A phenylalanine on a helix of S-adenosylmethionine decarboxylase lay at the centre of the site studied here, in a hydrophobic patch bordered largely by acidic side chains. Against this target stood a minibinder of 63 residues, folded into two helices. Every structure and binding outcome described below was computed, and none was measured in an experiment.

Target sequence: MGVVAIKQIEPAQEVWGIASSIDIYDCDPDKIRDADYIKNFVRDLCDLIDMKRFGETQVVHFGEDEKVAGFSMVQLIETSLISAHFANMTNTTYLDVFSCKPYDPEVVKNFAAGYFGGSTTNINVTYRK

Starting binder: SIMERIRAIRKMLPLASKKLKRTTAELEEAEESGESEETIEYARRRVRRAARLLGMVRRIAAQ

This is the structural model for those sequences.
């Protein structure tokens, strides 16, 4: 007598996309203040997780209020978008990756943390339907 | 956790290696098909970029 087949896949909720909100603390201050390094990160991340970029990576420094100063980044991808803010005061990266093409949020988190030299992270993942 | 980090690193390496294999194959095909010098140089840049990505992933894995 073999194992009875389980039909649990029929009521499975469809997941339209994955949104990951990733905080990376104690980043290397030189890396998060380097616009070209940020652009290279986006290129390398998209290459790693096989996401196709659409258009240029937008990286803009907002700096008059030192409390919130830092680069913001937006990158459209064919399957949705990536964005981030790099806070100068705390050397914290706030990264958002949203895609309807599946990817592993832990891969993204650990790649980004290593890329920016961050020591600790926080992650929240939402499965959008 | 440490186990989640280890599993993520184990996934990064094959992903980066796959990109390098794919771009290398694309360069070889461009050379064999007699594509323009511009197309071949573009393919070479993609191979170099994939190789740098693999190097970066290896450094992250070693942290």
């Amino acid at each position: 007598m073999g194992v009875v087949a389980i039909k649990q896949i029929e009521p499975a909720q469809e997941v339209w996309g994955i949104a990951s909100s990733i905080d990376i603390y104690d980043c290397d201050p030189d890396k998060i203040r380097d616009a070209d390094y940020i652009k290279n990160f986006v290129r390398d991340l998209c290459d790693l997780i096989d996401m196709k970029r659409f258009g240029e990576t937008q990286v803009v420094h907002f700096g008059e209020d030192e409390k919130v100063a830092g680069f913001s980044m937006v990158q459209l991808i064919e399957t949705s978008l990536i964005s981030a803010h790099f806070a100068n005061m705390t050397n914290t990266t706030y990264l958002d990756v949203f895609s309807c093409k599946p990817y592993d949020p832990e891969v993204v988190k650990n790649f980004a943390a290593g890329y920016f030299g961050g020591s600790t992270t926080n992650i929240n993942v939402t499965y959008r339907k | 956790s440490i186990m989640e980090r280890i599993r993520a690193i184990r996934k990064m390496l094959p992903l980066a290696s796959k990109k390098l294999k794919r771009t290398t194959a694309e360069l070889e095909e461009a050379e064999e098909s007699g594509e323009s010098e511009e197309t071949i140089e573009y393919a070479r840049r993609r191979v170099r970029r994939a190789a740098r990505l693999l190097g970066m992933v290896r450094r992250i894995a070693a942290q």

The binder's Met12, Leu53, Val57 and Ile60 gathered around that phenylalanine, Phe111, while its Lys11, Lys19, Arg22 and Arg49 formed salt bridges with target aspartates. Each trial applied several swaps to the best design so far, called the template.

Trial 1 combined R22E, I60F and Q63D. In the template, Arg22 paired with the target's Asp50, Ile60 rested on its Phe111 and Gly114, and Gln63 grazed Gly114. Predicted binding was about the same, and the template was kept. Phe60 covered the same residues, Glu22 faced the like charge of Asp50, and Asp63 made no lasting contact. Binder Met56 replaced Val57 against Phe111, suggesting that the packing could adjust to a ring.

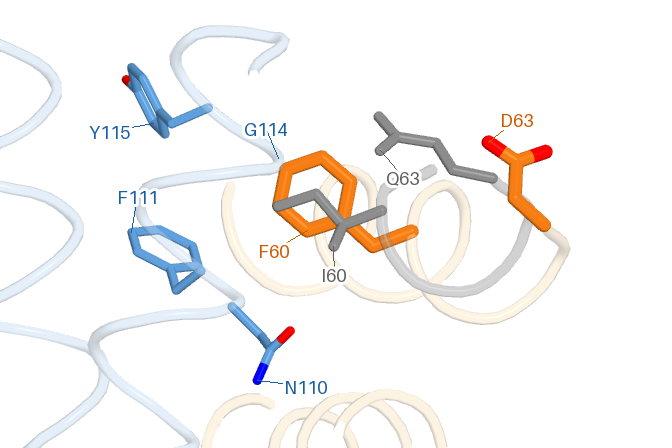
The I60F and Q63D swaps near target Phe111 and Gly114, with old side chains in gray, new ones in orange and target residues in blue. Only one of the repeated predictions is pictured each time, with dashes for its possible hydrogen bonds; the discussion ignores those that don't recur across predictions.

Trial 2 introduced L15M, R22K and R49I. Leu15 had touched the target's Leu48, Arg22 had paired with Asp50, and Arg49 had lain along target Arg43 while bridging to Asp47. Predicted affinity decreased sharply. The variant could not be placed reliably, so its contacts were unknown. Isoleucine cannot form a salt bridge, and methionine may have fitted Leu48 less well, but the effects were not separable.

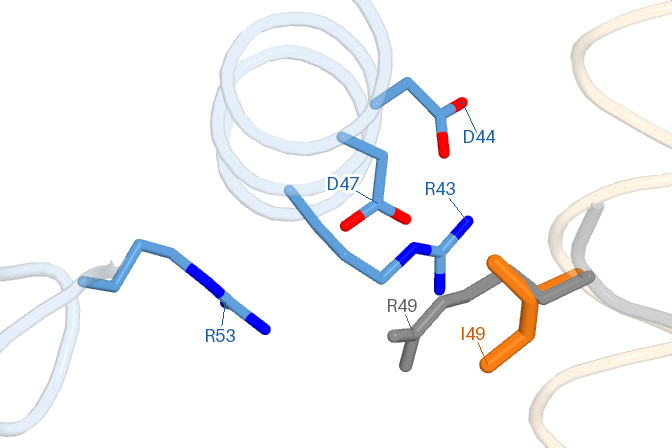
R49I, overlaid on the template's pose, with target Arg43, Asp44, Asp47 and Arg53.

In trial 3, R22N altered the partner of target Asp50, while I40E and G55A changed positions outside the interface. Predicted affinity held level, and the swaps were set aside. None of the new residues engaged the target steadily, which suggested that the salt bridge from position 22 was dispensable in this template.

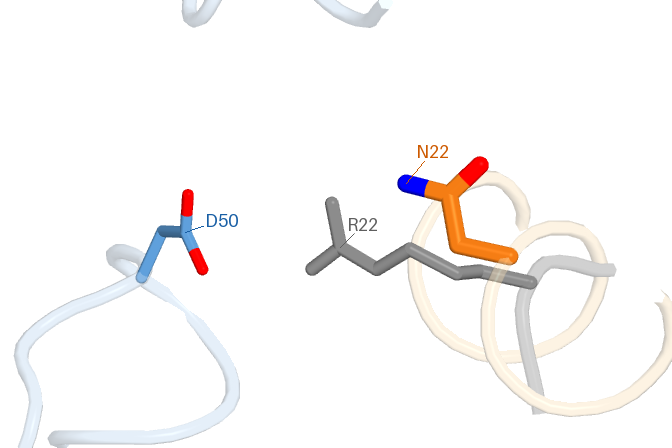
R22N beside target Asp50.

Trial 4 brought together E4A, R22M and L53E. Glu4 had sat near the target's Glu106, Arg22 beside its Asp50, and Leu53, on the second helix, among its Asp44, Asp47, Leu48 and Phe111. The result was a large predicted loss, with no dependable binding geometry. Glu53 was the likeliest cause, since it would press a negative charge against hydrophobic groups and neighbouring aspartates.

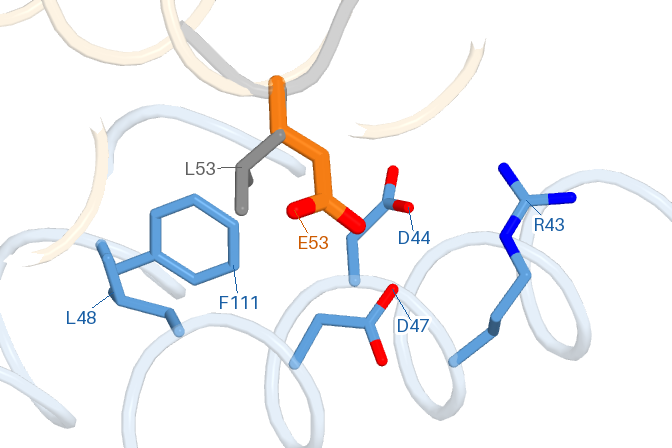
L53E, superimposed on the template's pose, among target Asp44, Asp47, Leu48 and Phe111.

Trial 5 paired R22E with L53F, reversing the charge facing target Asp50 and enlarging the leucine that lay against Leu48 and Phe111. This variant was predicted to bind far more weakly, and its placement was uncertain. Because R22E had been tolerated in trial 1, suspicion fell on Phe53, which was hydrophobic but perhaps too bulky for the space.

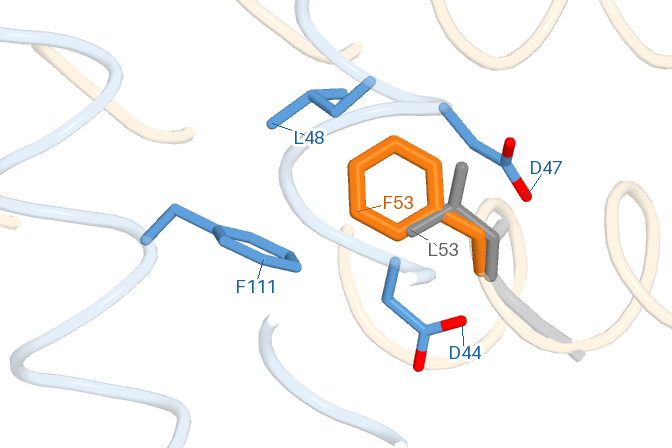
L53F, laid over the template's pose, with target Asp44, Asp47, Leu48 and Phe111.

The same positions changed in trial 6, through R22K opposite target Asp50 and L53I at the contact with Leu48 and Phe111. Predicted binding was much weaker. Lys22 formed no steady contact, and Ile53 retained the target's Asp44 but lost Asp47, Leu48 and Phe111. Isoleucine matches leucine in size but branches nearer the backbone, so shape appeared to matter here as well as hydrophobicity.

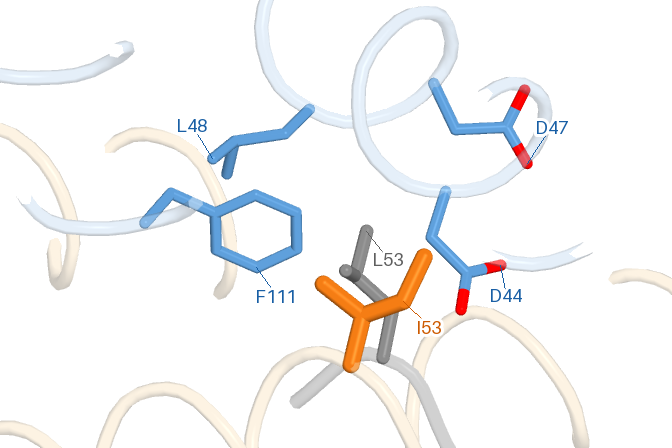
L53I with target Asp44, Asp47, Leu48 and Phe111.

Trial 7 comprised E4L, R49N and Q63Y. Glu4 had neighboured the target's Glu106, Arg49 had bridged to its Asp47, and Gln63 had brushed its Gly114. A steep decrease in predicted affinity followed, and no trustworthy pose emerged. As in trial 2, removing Arg49 may have been costly, asparagine being short and uncharged, although the other swaps could have contributed.

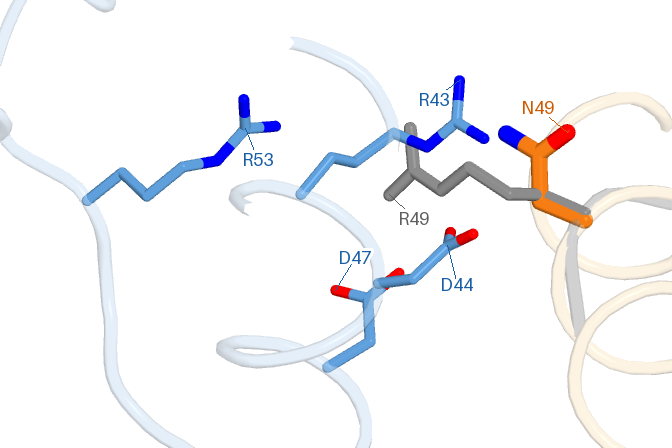
R49N, overlaid on the template's pose, near target Arg43, Asp44, Asp47 and Arg53.

Trial 8 placed A8T, K19H and R22K along the first helix. Ala8 had nestled against the target's Glu106, Val107 and Asn110, Lys19 had touched Asp47, and both basic residues had paired with Asp50. Predicted binding scarcely moved, leaving the template in place. Thr8 touched only Glu106, His19 stayed on Asp47, and Lys22 bridged to Asp50. Binder Arg49 lost its bridge to Asp47, so that bridge alone probably did not explain trials 2 and 7.

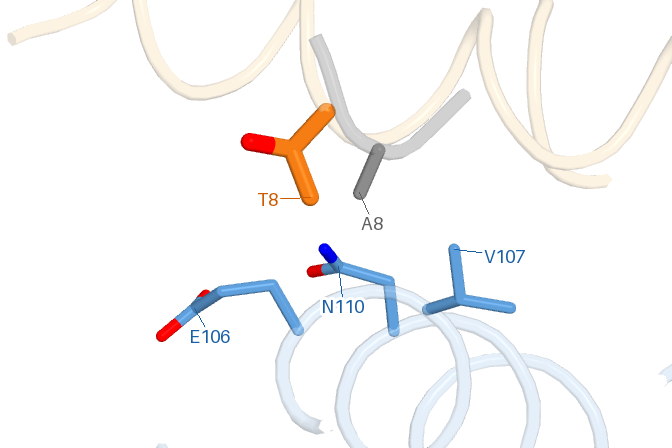
A8T facing target Glu106, Val107 and Asn110.

In trial 9, E4N, L15V and I60W replaced the residues lying, respectively, near the target's Glu106, on its Leu48, and on its Phe111 and Gly114. The design was predicted to bind much more weakly and had no well-defined pose. Valine may have fallen short of Leu48, or tryptophan may have overfilled a space that had accepted phenylalanine.

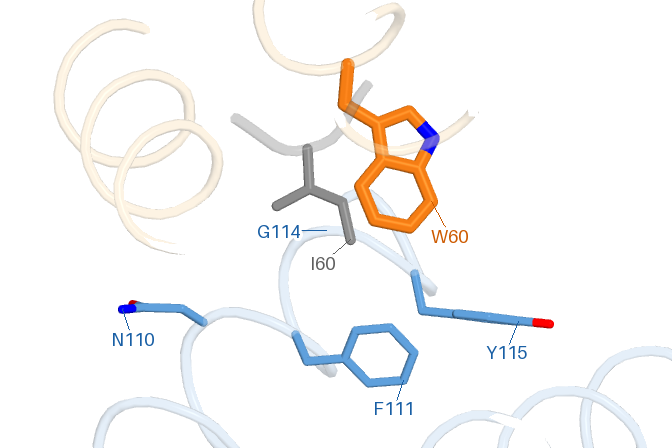
I60W with target Asn110, Phe111, Gly114 and Tyr115.

Trial 10 joined A8K, where alanine had met the target's Glu106, Val107 and Asn110, with I60V, over its Phe111 and Gly114. The predicted loss was large. Val60 preserved the isoleucine's partners, whereas Lys8 kept only Asn110 and formed no salt bridge with Glu106. A long side chain probably suited this close approach between helices poorly, and new contacts elsewhere, including a hydrogen bond from binder Lys19 to the backbone of target Asp47, did not compensate.

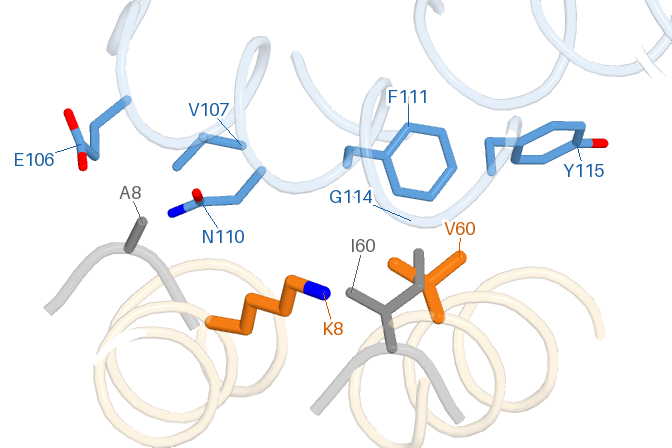
I60V and A8K along target Glu106, Val107, Asn110, Phe111 and Gly114.

Trial 11 made the swaps R5V, A16I and I60L. Arg5 had leaned on the target's Asn110, Ala16 had just reached its Leu48, and Ile60 had covered Phe111 and Gly114. Predicted affinity decreased. The binder shifted, setting Val5 on target Ala113, Ile16 on Leu48, and Leu60 on Phe111 and Tyr115, while binder Ala8 left Glu106 and Val107. Added bulk at position 16 may have levered the first helix out of place.

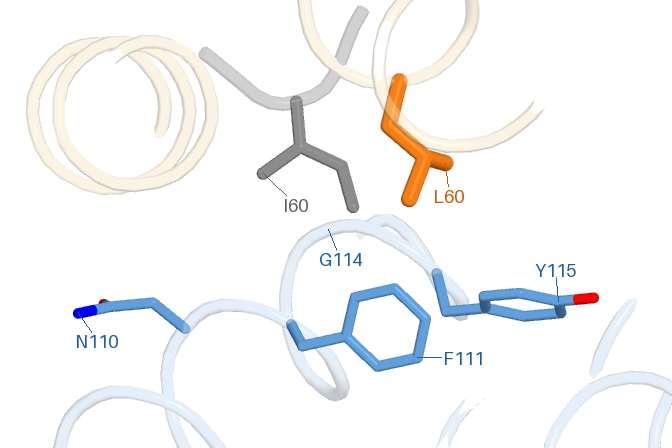
I60L beside target Asn110, Phe111, Gly114 and Tyr115.

With R5H and A16F, trial 12 revisited the arginine on target Asn110 and the alanine skimming Leu48. Predicted binding was far weaker, and the complex could not be modelled with confidence. Crowding at position 16 would fit both this trial and the preceding one, but so would the removal of Arg5.

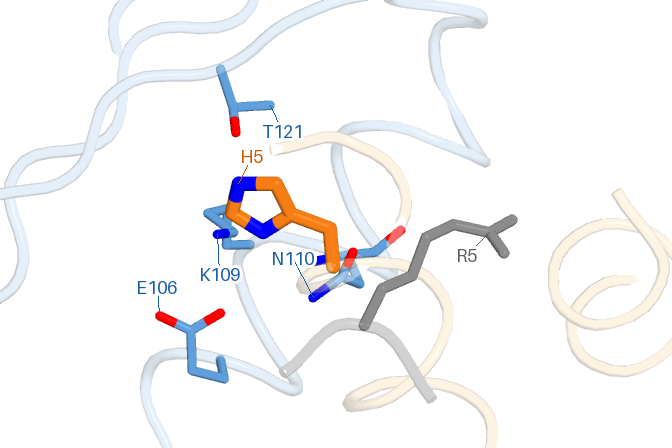
R5H, superimposed on the template's pose, with target Glu106, Lys109, Asn110 and Thr121.

Trial 13 combined R22K, at the bridge to target Asp50, with L27F and R48E at binder positions lacking steady contacts. There was no appreciable change in predicted affinity, and the template stood. None of the replacements held on to the target, again suggesting that the bridge mattered little in this background.

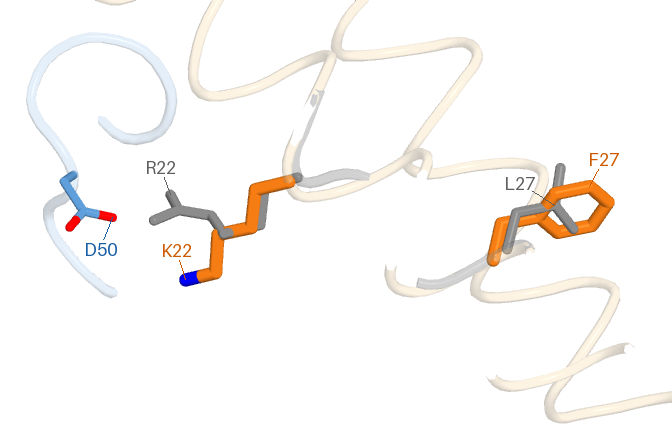
R22K and L27F, shown with target Asp50.

Trial 14 introduced R5V, K19R and R22K. Arg5 had contacted the target's Asn110, Lys19 its Asp47 and Asp50, and Arg22 its Asp50. The variant was predicted to bind far more weakly. Arg19 now bridged to Asp47 and Lys22 to Asp50, but Val5 had no stable partner and binder Leu53 lost Asp44. Losing Arg5 or rearranging the aspartate contacts could have been responsible, though these modest changes did not fully explain so large an effect.

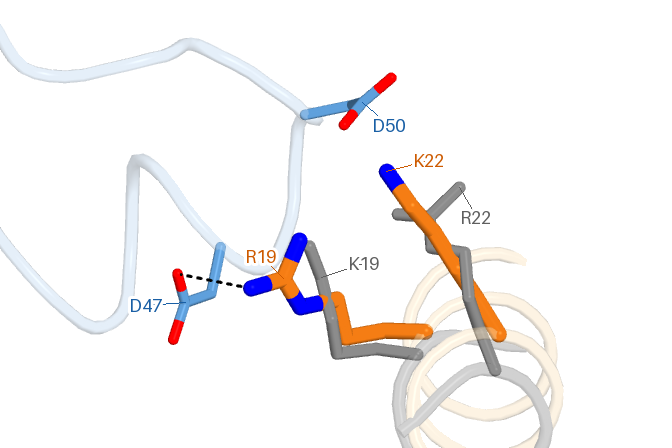
K19R and R22K opposite target Asp47 and Asp50.

Trial 15 comprised K11E, K19H and M56I. Lys11 had bridged to the target's Asp104 and touched Val107, Lys19 had engaged Asp47 and Asp50, and Met56 had rested on Tyr115. Predicted affinity increased greatly, and the variant became the template. Glu11 only grazed Val107, while binder Arg7 took over the bridge to Asp104. His19 stayed on Asp47, Ile56 stayed on Tyr115, and binder Arg49 lost its salt bridge. The less flexible isoleucine may have packed at lower entropic cost, and Glu11 may have oriented Arg7 from one helical turn away. K19H had appeared without benefit in trial 8, but no swap was isolated.

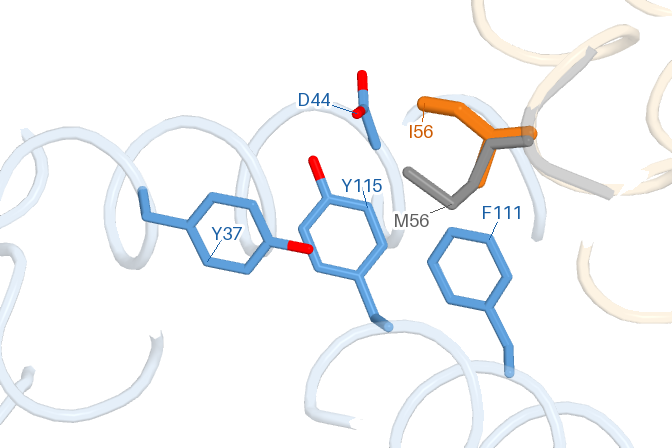
M56I among target Tyr37, Asp44, Phe111 and Tyr115.

Trial 16 applied E4A, T24I and R48E to this template. Of the old residues, only Glu4 approached the target, near the like-charged Glu106. Predicted binding was essentially unchanged, and the swaps were not retained. Ala4 settled against Glu106, so any repulsion it relieved had probably been mild.

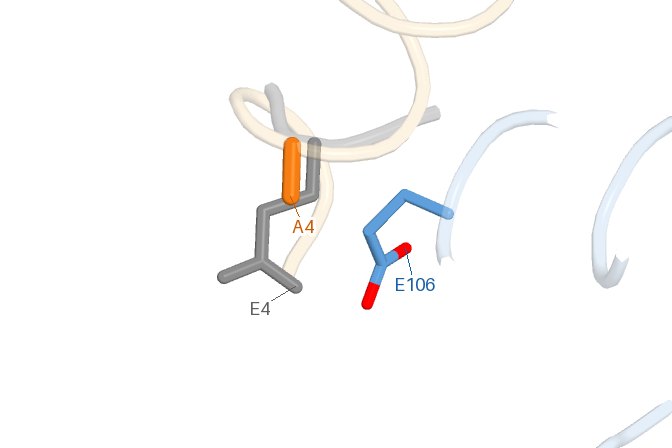
E4A next to target Glu106.

In trial 17, I6R, R22K and I40V replaced residues without steady target contacts, Arg22 no longer holding Asp50 in this template. The design was predicted to bind more tightly, and all three swaps were carried forward. Lys22 bridged to target Asp50 and binder Arg5 regained Asn110, while Arg6 and Val40 stayed off the interface. The restored bridge may have helped, but R22K had accompanied no earlier gain, so the new background or the other swaps probably mattered.

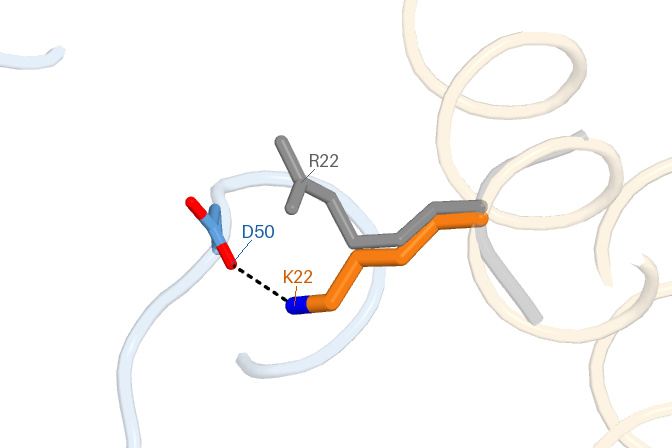
R22K facing target Asp50.

Trial 18 paired P14I in the first helix with R45E in the second, where neither old residue had a steady target partner. The outcome was a predicted gain, and both swaps entered the template. The new residues also lay outside the interface, but binder Glu11 now packed against target Val107 and Met12 against Leu48 and Val107, while Arg5 left Asn110. Proline interrupts helical hydrogen bonding, so its removal plausibly seated the first helix better, although Glu45 might also have stabilized the arginine-rich second helix.

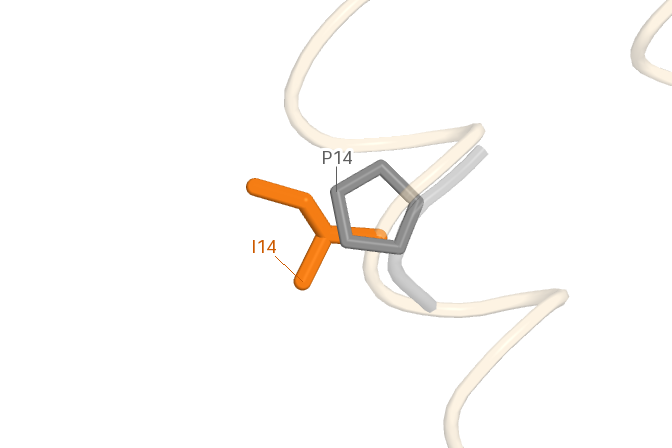
P14I in the binder, with no target residue near enough to be drawn.

This variant was the best design overall, with a confidently modelled interface and far stronger predicted binding than the starting binder. It carried I6R, K11E, P14I, K19H, R22K, I40V, R45E and M56I.

Final binder: SIMERRRAIREMLILASKHLKKTTAELEEAEESGESEETVEYARERVRRAARLLGIVRRIAAQ

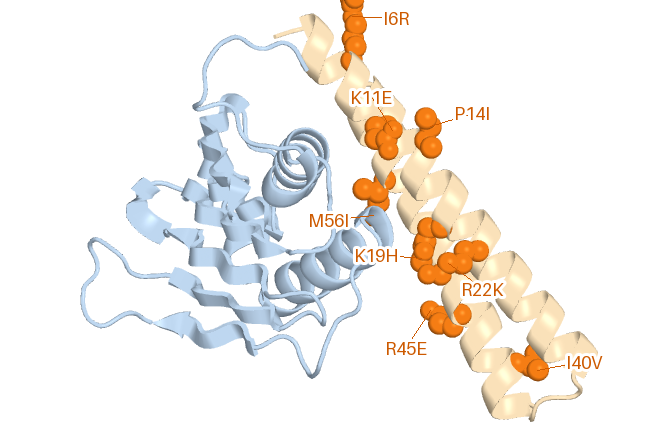
The whole final complex, with the target in pale blue, the binder in pale orange and the side chains that differ from the start as orange spheres.

The predictions favored a closely fitted hydrophobic face, with binder Met12, Leu15, Leu53, Val57 and Ile60 covering the target's Leu48 and Phe111, and Ile56 against its Tyr115. Position 53 appeared to need leucine, since charged, aromatic and isomeric replacements all accompanied large predicted losses. Position 8 suited a small residue, alanine or threonine, and position 60 accepted isoleucine or phenylalanine. At the acidic rim, the preferred design set Arg7 against target Asp104, His19 against Asp47 and Lys22 against Asp50, although individual salt bridges seemed expendable. On the less certain evidence of combined swaps, the predictions also favored a first helix free of proline, and disfavored bulk at position 16, lysine at 8, arginine at 19, valine, leucine or tryptophan at 60, and replacement of the binder's Arg5, Leu15 or Arg49.